# Editing a minibinder against archaeal NusA

The target is the probable transcription termination protein NusA from Archaea, or possibly one domain of it.

Target sequence: MVKLTNDEIKCMTLFQQLTGASARDCIVDKETAIFVVSEGELGRAIGKGGSAIMRVRDVFKRKIEVVEYAENPERFVRNIFSAVEIKNLKIDESGVSRMVRVTVDSRDRGTAIGRNGEKVKMARMLMQRYFGMDLRLL

Starting design, a 77-residue minibinder: SIKKEIRRAVKRFVKAMKNGGPDERRRAIVEFADEMSKEGISTEKIIDLVALLLSLFQNGRTDPEQIISAAEELIDQ

A model of the two together, with the target as the first chain:
């Protein structure tokens, strides 16, 4: 569970100092810190050989997730699941709730779901947070 | 003592922030955080501490003794 506070501003400032990348948002709890970076800033946030993201991990002492923001929901979903091959992505706006349906390569389903469902839970939270959309991993 | 280690770490940090370029400054942040962690200071307090020190530098407050005093006050909370 994440709270919006002065702590988020401190974390975003520290992230930017450690990486040089512009952060738009962060969600930090005791086990994980999620940083949403501005479009085009992902490479800077990772750094050569992962040097920048490792600095963040060394200071925050927790799992670090970095996601590149996109104003287009489909692009944002692809950014979240950039480590897996997406076979199909459909946005269904016909019902009362908007939905993104994502199909991944069967070999990548475990990676897309994450341990204890953590990756897909993060994806669902972010999609609701920015786009008011539900997300289903098929 | 823990206060001696904090003072030493802050002095190294201040020197690196004053004299270093961006890469040296980033390294100094990581090294400072690691030193505070080894002294048993919680990660949450370390994040607050680094944010405070960076704020002081951005506002032109680079006198080591002022920075050390602020750091000690925060840690004692």
């Amino acid at each position: 569970m994440v709270k919006l506070t002065n702590d988020e501003i401190k974390c975003m400032t520290l992230f930017q100092q450690l990486t040089g990348a512009s952060a738009r948002d962060c969600i930090v709890d005791k086990e994980t810190a999620i940083f949403v970076v501005s479009e085009g800033e992902l490479g800077r946030a990772i750094g050569k050989g992962g040097s920048a993201i490792m600095r963040v991990r060394d200071v925050f002492k927790r799992k670090i997730e970095v996601v590149e923001y996109a104003e287009n929901p489909e692009r944002f979903v692809r950014n979240i699941f950039s480590a897996v091959e997406i076979k199909n992505l459909k946005i269904d706006e016909s019902g009362v709730s908007r939905m993104v349906r994502v199909t991944v390569d069967s070999r990548d389903r475990g990676t897309a779901i994450g341990r204890n469902g953590e990756k897909v839970k993060m994806a669902r939270m972010l999609m609701q947070r920015y786009f008011g959309m539900d997300l289903r991993l098929l | 003592s823990i206060k001696k280690e904090i003072r030493r770490a802050v002095k190294r940090f201040v020197k690196a922030m004053k004299n270093g370029g961006p890469d040296e400054r980033r390294r100094a942040i990581v090294e400072f955080a690691d030193e505070m962690s080894k002294e048993g200071i919680s990660t949450e307090k370390i994040i607050d501490l680094v944010a405070l020190l960076l704020s002081l530098f951005q506002n032109g407050r680079t006198d080591p003794e002022q920075i050390i005093s602020a750091a000690e006050e925060l840690i004692d909370q």

The site on NusA is mostly helical. Its hydrophobic residues include L14, L18, V59 and F60, accompanied by the polar Q17 and the charged D7, K10, R55, K61 and R62, the last two in a loop. The binder faces this surface with helices 2 and 3.

All structures and binding effects described here are computed predictions, not measurements. Each round edits the best design so far and is judged against it. Edited residues always belong to the binder.

## Round 1: I47->A, D48->Q and L54->G

On helix 3, I47 rests against target L14 and F60, and L54 against target Q17. D48 forms a salt bridge with target K10 but lies near the like-charged target D7.

Q: Is this trio an upgrade?

A: No, it is a predicted downgrade, and the starting design stays. A47 touches target K10, C11 and L14 but not F60, Q48 hydrogen-bonds to target D7, and G54 has no steady partner. Despite new contacts elsewhere, binder R26 loses its hydrogen bond to the target Q17 backbone. Reduced hydrophobic packing may contribute, though no single edit can be blamed.

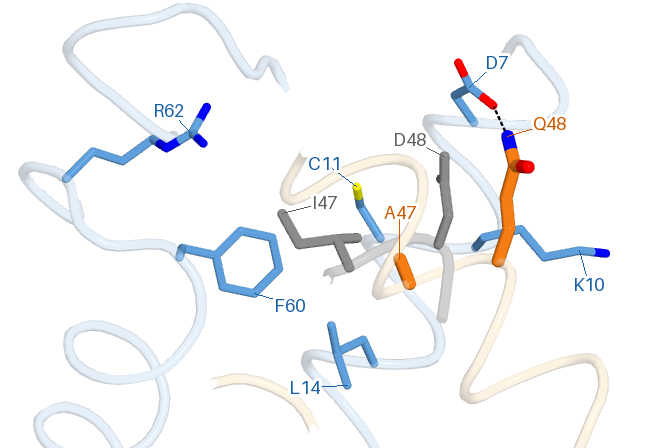
I47->A and D48->Q near target D7, K10, L14 and F60, with old side chains gray, new ones orange and target residues blue. Here and below, any dashes link polar atoms that lie close in one sampled model; the text follows the consensus of the predictions, so the two can differ.

## Round 2: I29->V, E44->K and Q58->F

I29 on helix 2 contacts target L18. On helix 3, E44 forms a salt bridge with target R62, and Q58 grazes target Q17.

Q: Do these edits damage binding?

A: They do; predicted binding suffers badly, and they are dropped. The binder can no longer be placed reliably. Lysine facing the positive target R62 is a plausible problem, but the other edits could matter too.

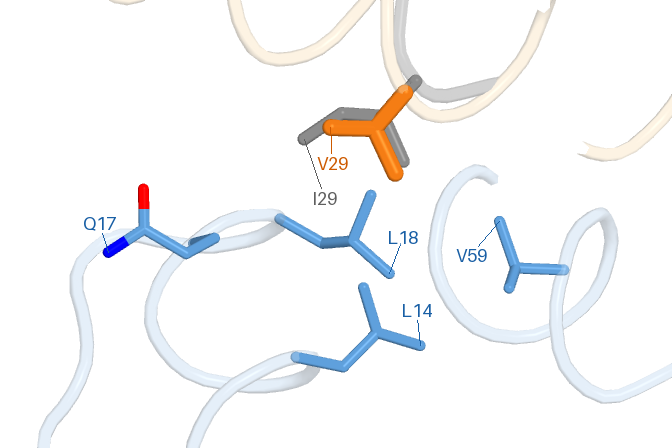
I29->V with target L14, Q17, L18 and V59.

## Round 3: I47->H

Here only I47 changes, the helix 3 residue lying against target L14 and F60.

Q: What is the expected outcome relative to the best design so far?

A: Binding is likely to be greatly impaired, so isoleucine stays. No trustworthy bound arrangement emerges. A polar, flat histidine ring probably suits these hydrophobic neighbours poorly.

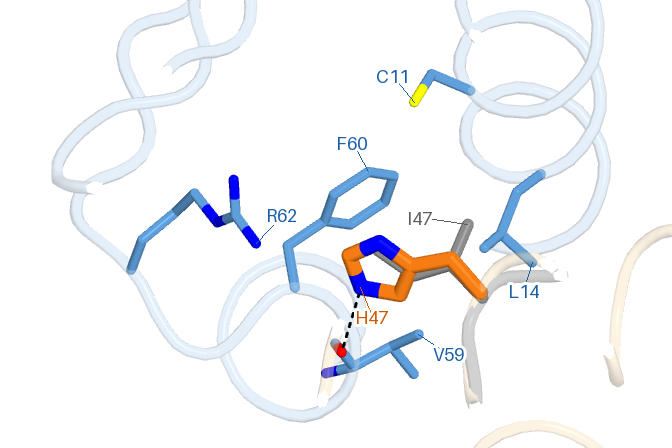
I47->H with target C11, L14, V59, F60 and R62.

## Round 4: S37->H, E44->D and V50->I

S37 on helix 2 only brushes target K61. On helix 3, E44 pairs with target R62, and V50 just reaches target L14.

Q: Is this combination an upgrade?

A: Yes, a predicted upgrade, and all three edits carry forward. H37 lies against target K61, D44 keeps the salt bridge with a shorter side chain, and I50 lightly touches target L14 and V59. The larger residues at 37 and 50 may fill spare room, but their individual effects are unknown.

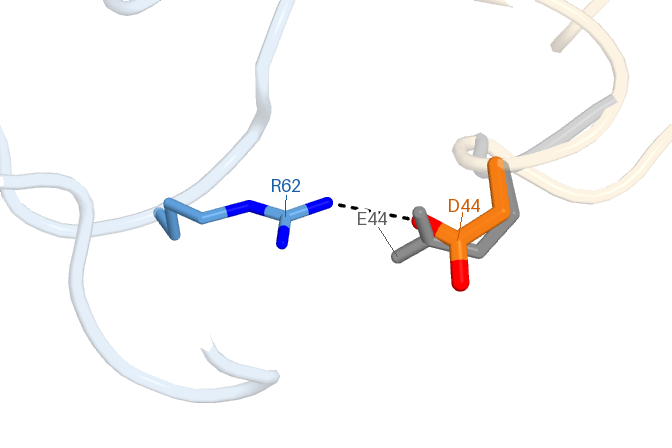
E44->D with target R62.

## Round 5: T43->P

T43, near the start of helix 3, contacts target F60 and K61.

Q: Does proline here damage binding?

A: It doesn't; predicted binding improves, and P43 is kept. It touches target K61, while binder D34 gains a salt bridge to that lysine and binder I50 settles against target L14. Proline restricts the backbone and is often comfortable in a helix's first turn, so it may help position the surrounding residues.

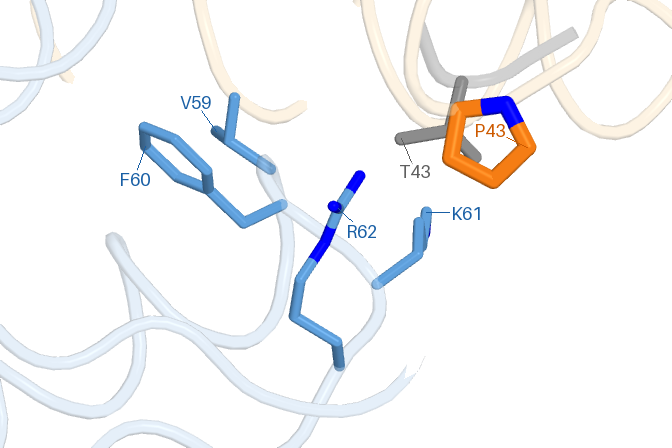
T43->P with target V59, F60, K61 and R62.

## Round 6: I2->M, K11->E and M36->A

I2 and K11 sit on helix 1, and M36 on helix 2. None makes lasting contact with NusA.

Q: How is binding expected to compare with the best design so far?

A: It is likely improved, and all three edits carry forward. The new residues also stay off the target, yet binder I29 gains contact with target V59 and binder I47 loses target L14. Direct contacts don't explain the gain; the helices may sit together a little differently.

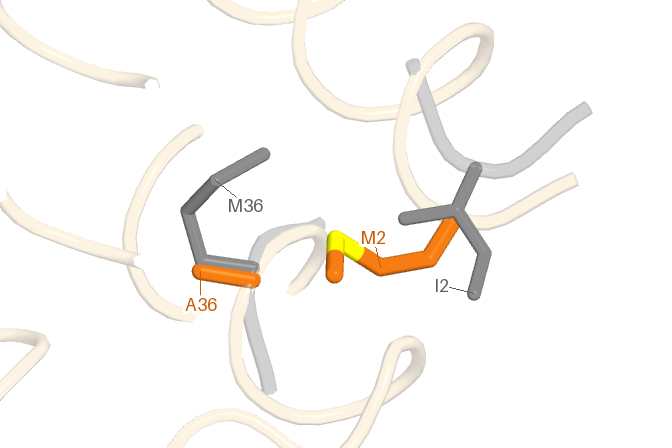
I2->M and M36->A, with no target residue close enough to draw.

## Round 7: A51->V

A51 on helix 3 sets its methyl group against target K10.

Q: Is valine an upgrade?

A: No, the prediction is more of a sidegrade, so alanine stays. V51 still meets target K10, and binder I47 regains target L14. There seems to be room for a little more bulk, but no reward for it.

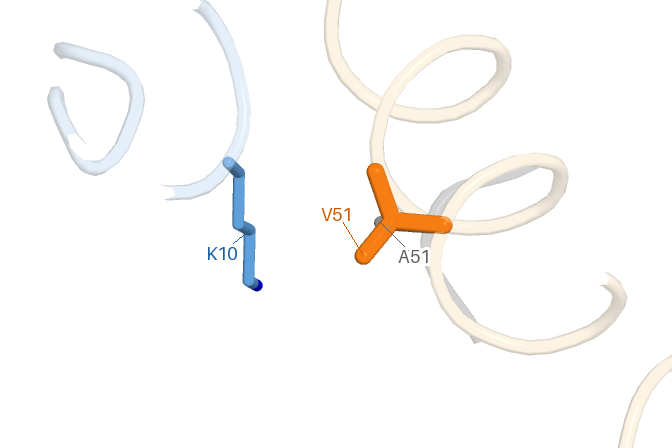
A51->V with target K10.

## Round 8: P43->V

P43, early in helix 3, leans on target K61.

Q: Does swapping it for valine harm binding?

A: It does; modelled binding suffers greatly, and proline stays. V43 touches target F60 and K61, and binder I47 regains target L14, but binder I29 and V30 both lose target V59. Those losses on helix 2 suggest that position 43 influences how the whole binder sits.

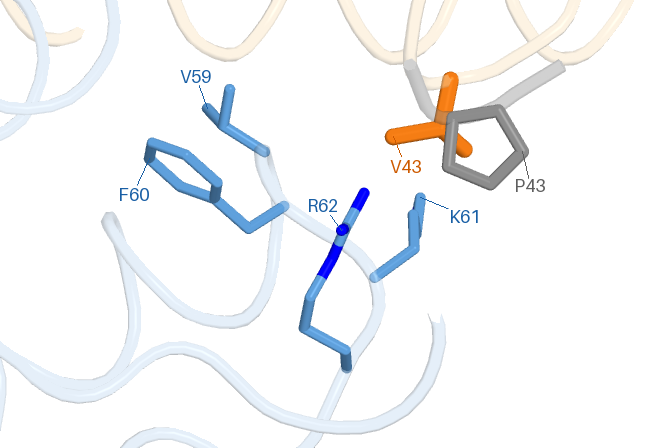
P43->V with target V59, F60, K61 and R62.

## Round 9: R26->K, A33->G and I47->V

On helix 2, R26 hydrogen-bonds to the target Q17 backbone and contacts target L18 and R55, while A33 meets target V59. On helix 3, I47 touches target F60.

Q: What outcome is expected from these smaller side chains?

A: Binding is likely much weaker, and none is kept. K26 retains the packing but lacks the hydrogen bond, G33 loses steady contact, and V47 still reaches target F60. Binder I29 also loses target V59. The missing hydrogen bond and thinner coverage of that valine could both contribute.

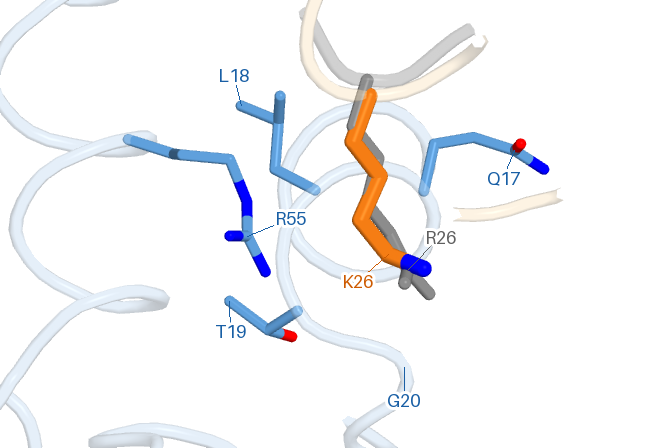
R26->K with target Q17, L18, T19, G20 and R55.

## Round 10: A33->V

A33 on helix 2 sits directly against target V59.

Q: Is a larger hydrophobic residue an upgrade?

A: No, it is a large predicted downgrade, and alanine stays. V33 touches target V59, but binder I29 and V30 no longer do. The branched side chain may prop the helix away from the surface, and valine also favors helices less than alanine does.

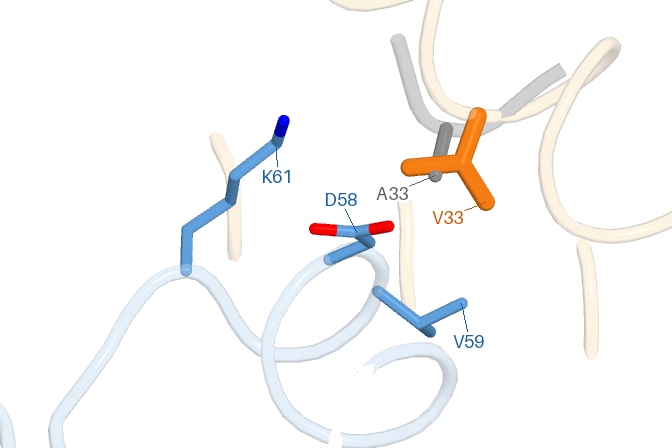
A33->V with target D58, V59 and K61.

## Round 11: A51->P

A51, which touches target K10, lies well inside helix 3.

Q: Does proline at this position damage binding?

A: It does; predicted binding falls sharply, and the edit is discarded. P51 keeps the target K10 contact, while binder I29 loses target V59. Proline lacks the backbone NH needed for hydrogen bonding in mid-helix, so it probably causes a distortion here that it avoids at position 43.

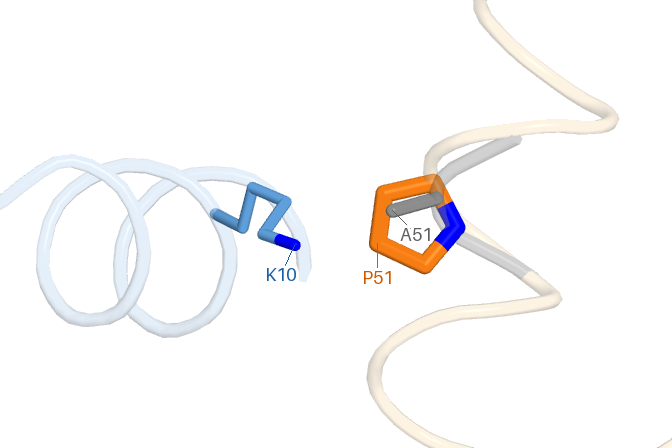
A51->P with target K10.

## Round 12: I29->V

I29 on helix 2 spans target L18 and V59. Valine is one carbon smaller.

Q: How should this edit alone compare with the best design so far?

A: Binding is predicted to be severely impaired, so isoleucine stays. V29 holds target L18 but loses V59. New contacts from binder I47 to target L14 and binder L54 to target Q17 don't compensate. Isoleucine's extra reach appears important for bridging the hydrophobic patch.

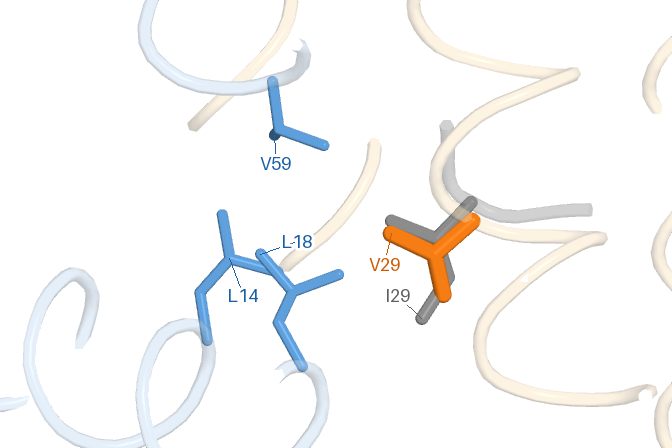
I29->V with target L14, L18 and V59.

## Round 13: A33->I

This edit replaces the helix 2 alanine that touches target V59.

Q: Is isoleucine an upgrade?

A: No, it is a steep computed downgrade and is not kept. The binder's placement is too uncertain to read contacts from. Together with the valine result, this suggests too little room for a branched side chain.

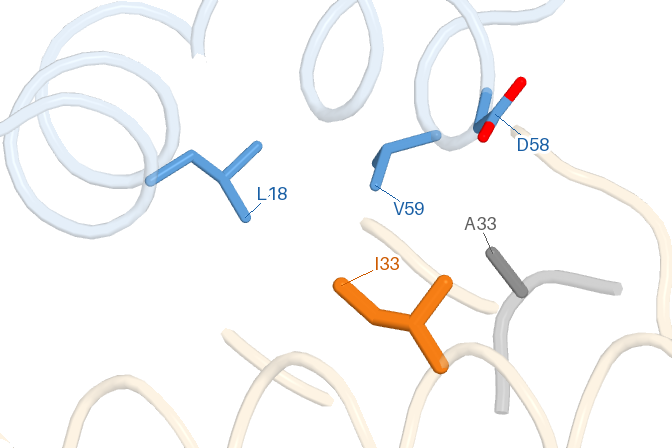
A33->I with target L18, D58 and V59.

## Round 14: D44->G, D48->S and I50->Y

On helix 3, D44 and D48 form salt bridges with target R62 and K10 respectively, and I50 rests on target L14.

Q: Do these edits hurt binding?

A: They do; expected binding suffers heavily, and all are dropped. No dependable model of the complex results. Removing the acids sacrifices charge pairing, and tyrosine may crowd the interface, but these effects cannot be separated.

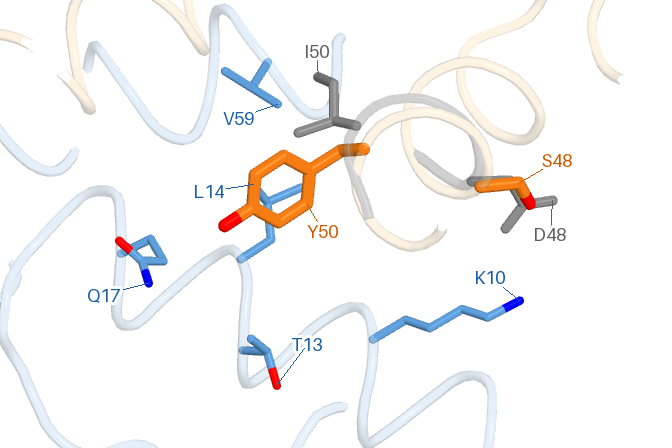
I50->Y and D48->S with target K10, T13, L14, Q17 and V59.

## Round 15: A33->Q, H37->Q and Q58->N

On helix 2, A33 contacts target V59 and H37 contacts target K61. Q58 on helix 3 skims target Q17.

Q: What is the expected effect of this set?

A: Binding is likely far poorer, so the best design so far stands. The binder finds no convincing position on NusA. Glutamine at 33 is a reasonable suspect, given how other large residues fare there, though it is not tested alone.

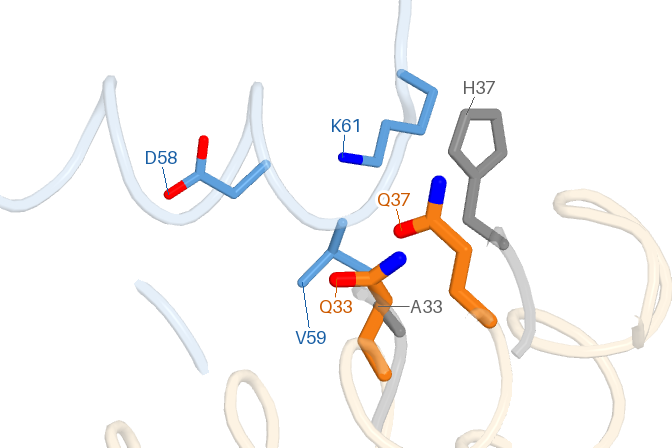
A33->Q and H37->Q with target D58, V59 and K61.

## Round 16: Q58->A

Q58 on helix 3 makes only glancing contact with target Q17.

Q: Is trimming it an upgrade?

A: No, it is a predicted sidegrade, and glutamine stays. A58 has no persistent target contact, which suggests that the original touch contributes little.

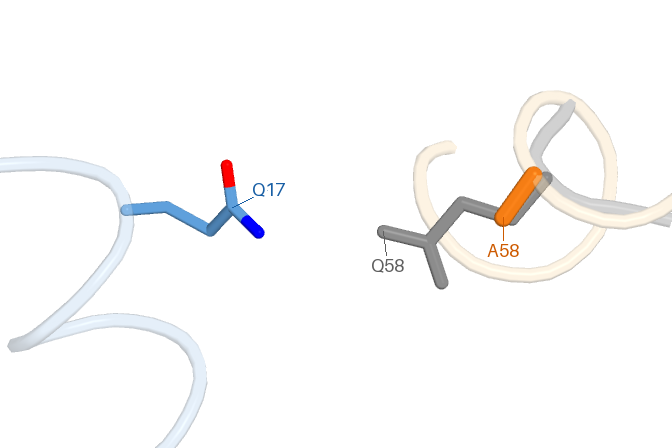
Q58->A with target Q17.

## Round 17: R26->G

R26 on helix 2 hydrogen-bonds to the target Q17 backbone and lies against target L18 and R55, despite sharing the latter's positive charge.

Q: Does removing the side chain damage binding?

A: It does; predicted binding suffers, and arginine stays. G26 merely grazes target L18. The lost hydrogen bond and packing seem to outweigh any relief from charge repulsion, and glycine may also loosen the helix.

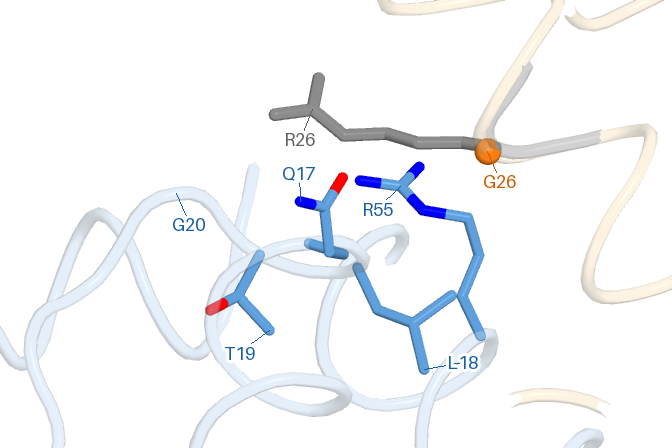
R26->G with target Q17, L18, T19, G20 and R55.

## Round 18: P43->L

Leucine replaces the helix 3 proline that rests against target K61.

Q: How is it expected to fare against the best design so far?

A: Binding is likely strongly impaired, and proline stays. L43 still contacts target K61, but binder I29 loses target V59, as it does with valine at 43. Proline outperforms threonine, valine and leucine here, which points to backbone shape more than hydrophobic bulk.

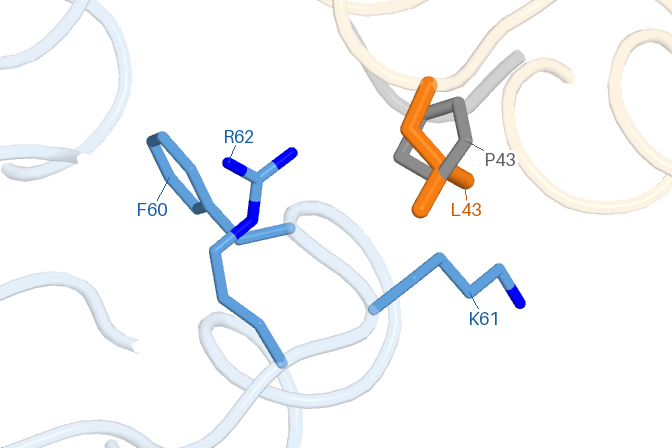
P43->L with target F60, K61 and R62.

## The final design

The best design overall comes from round 6: SMKKEIRRAVERFVKAMKNGGPDERRRAIVEFADEAHKEGISPDKIIDLIALLLSLFQNGRTDPEQIISAAEELIDQ

It carries I2->M, K11->E, M36->A, S37->H, T43->P, E44->D and V50->I. It is predicted to bind far better than the starting design, and its interface is modelled with confidence.

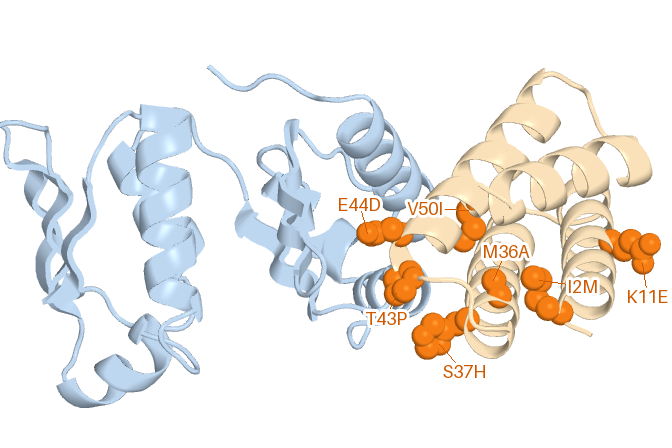
The final complex, with the target pale blue, the binder pale orange and side chains that differ from the start as orange spheres.

## What this target wants from a binder

The predictions favor closely fitted hydrophobic side chains. On helix 2, binder I29 spans target L18 and V59, with binder V30 and the small A33 also meeting V59. On helix 3, binder I47 covers target F60 and binder I50 covers target L14. Losing the contact between binder I29 and target V59 repeatedly accompanies large predicted setbacks.

Around that core, the favored design pairs binder acids D34, D44 and D48 with target K61, R62 and K10 respectively. Binder R26 reaches the target Q17 backbone, while binder H37 and P43 rest against target K61. Binder position 51 accepts alanine or valine, and 58 accepts glutamine or alanine.

The predictions argue against enlarging binder A33, shortening I29, stripping R26, replacing P43, or putting histidine at 47 or proline at 51. Removing or reversing the helix 3 acids also looks risky, though that evidence comes only from combined edits.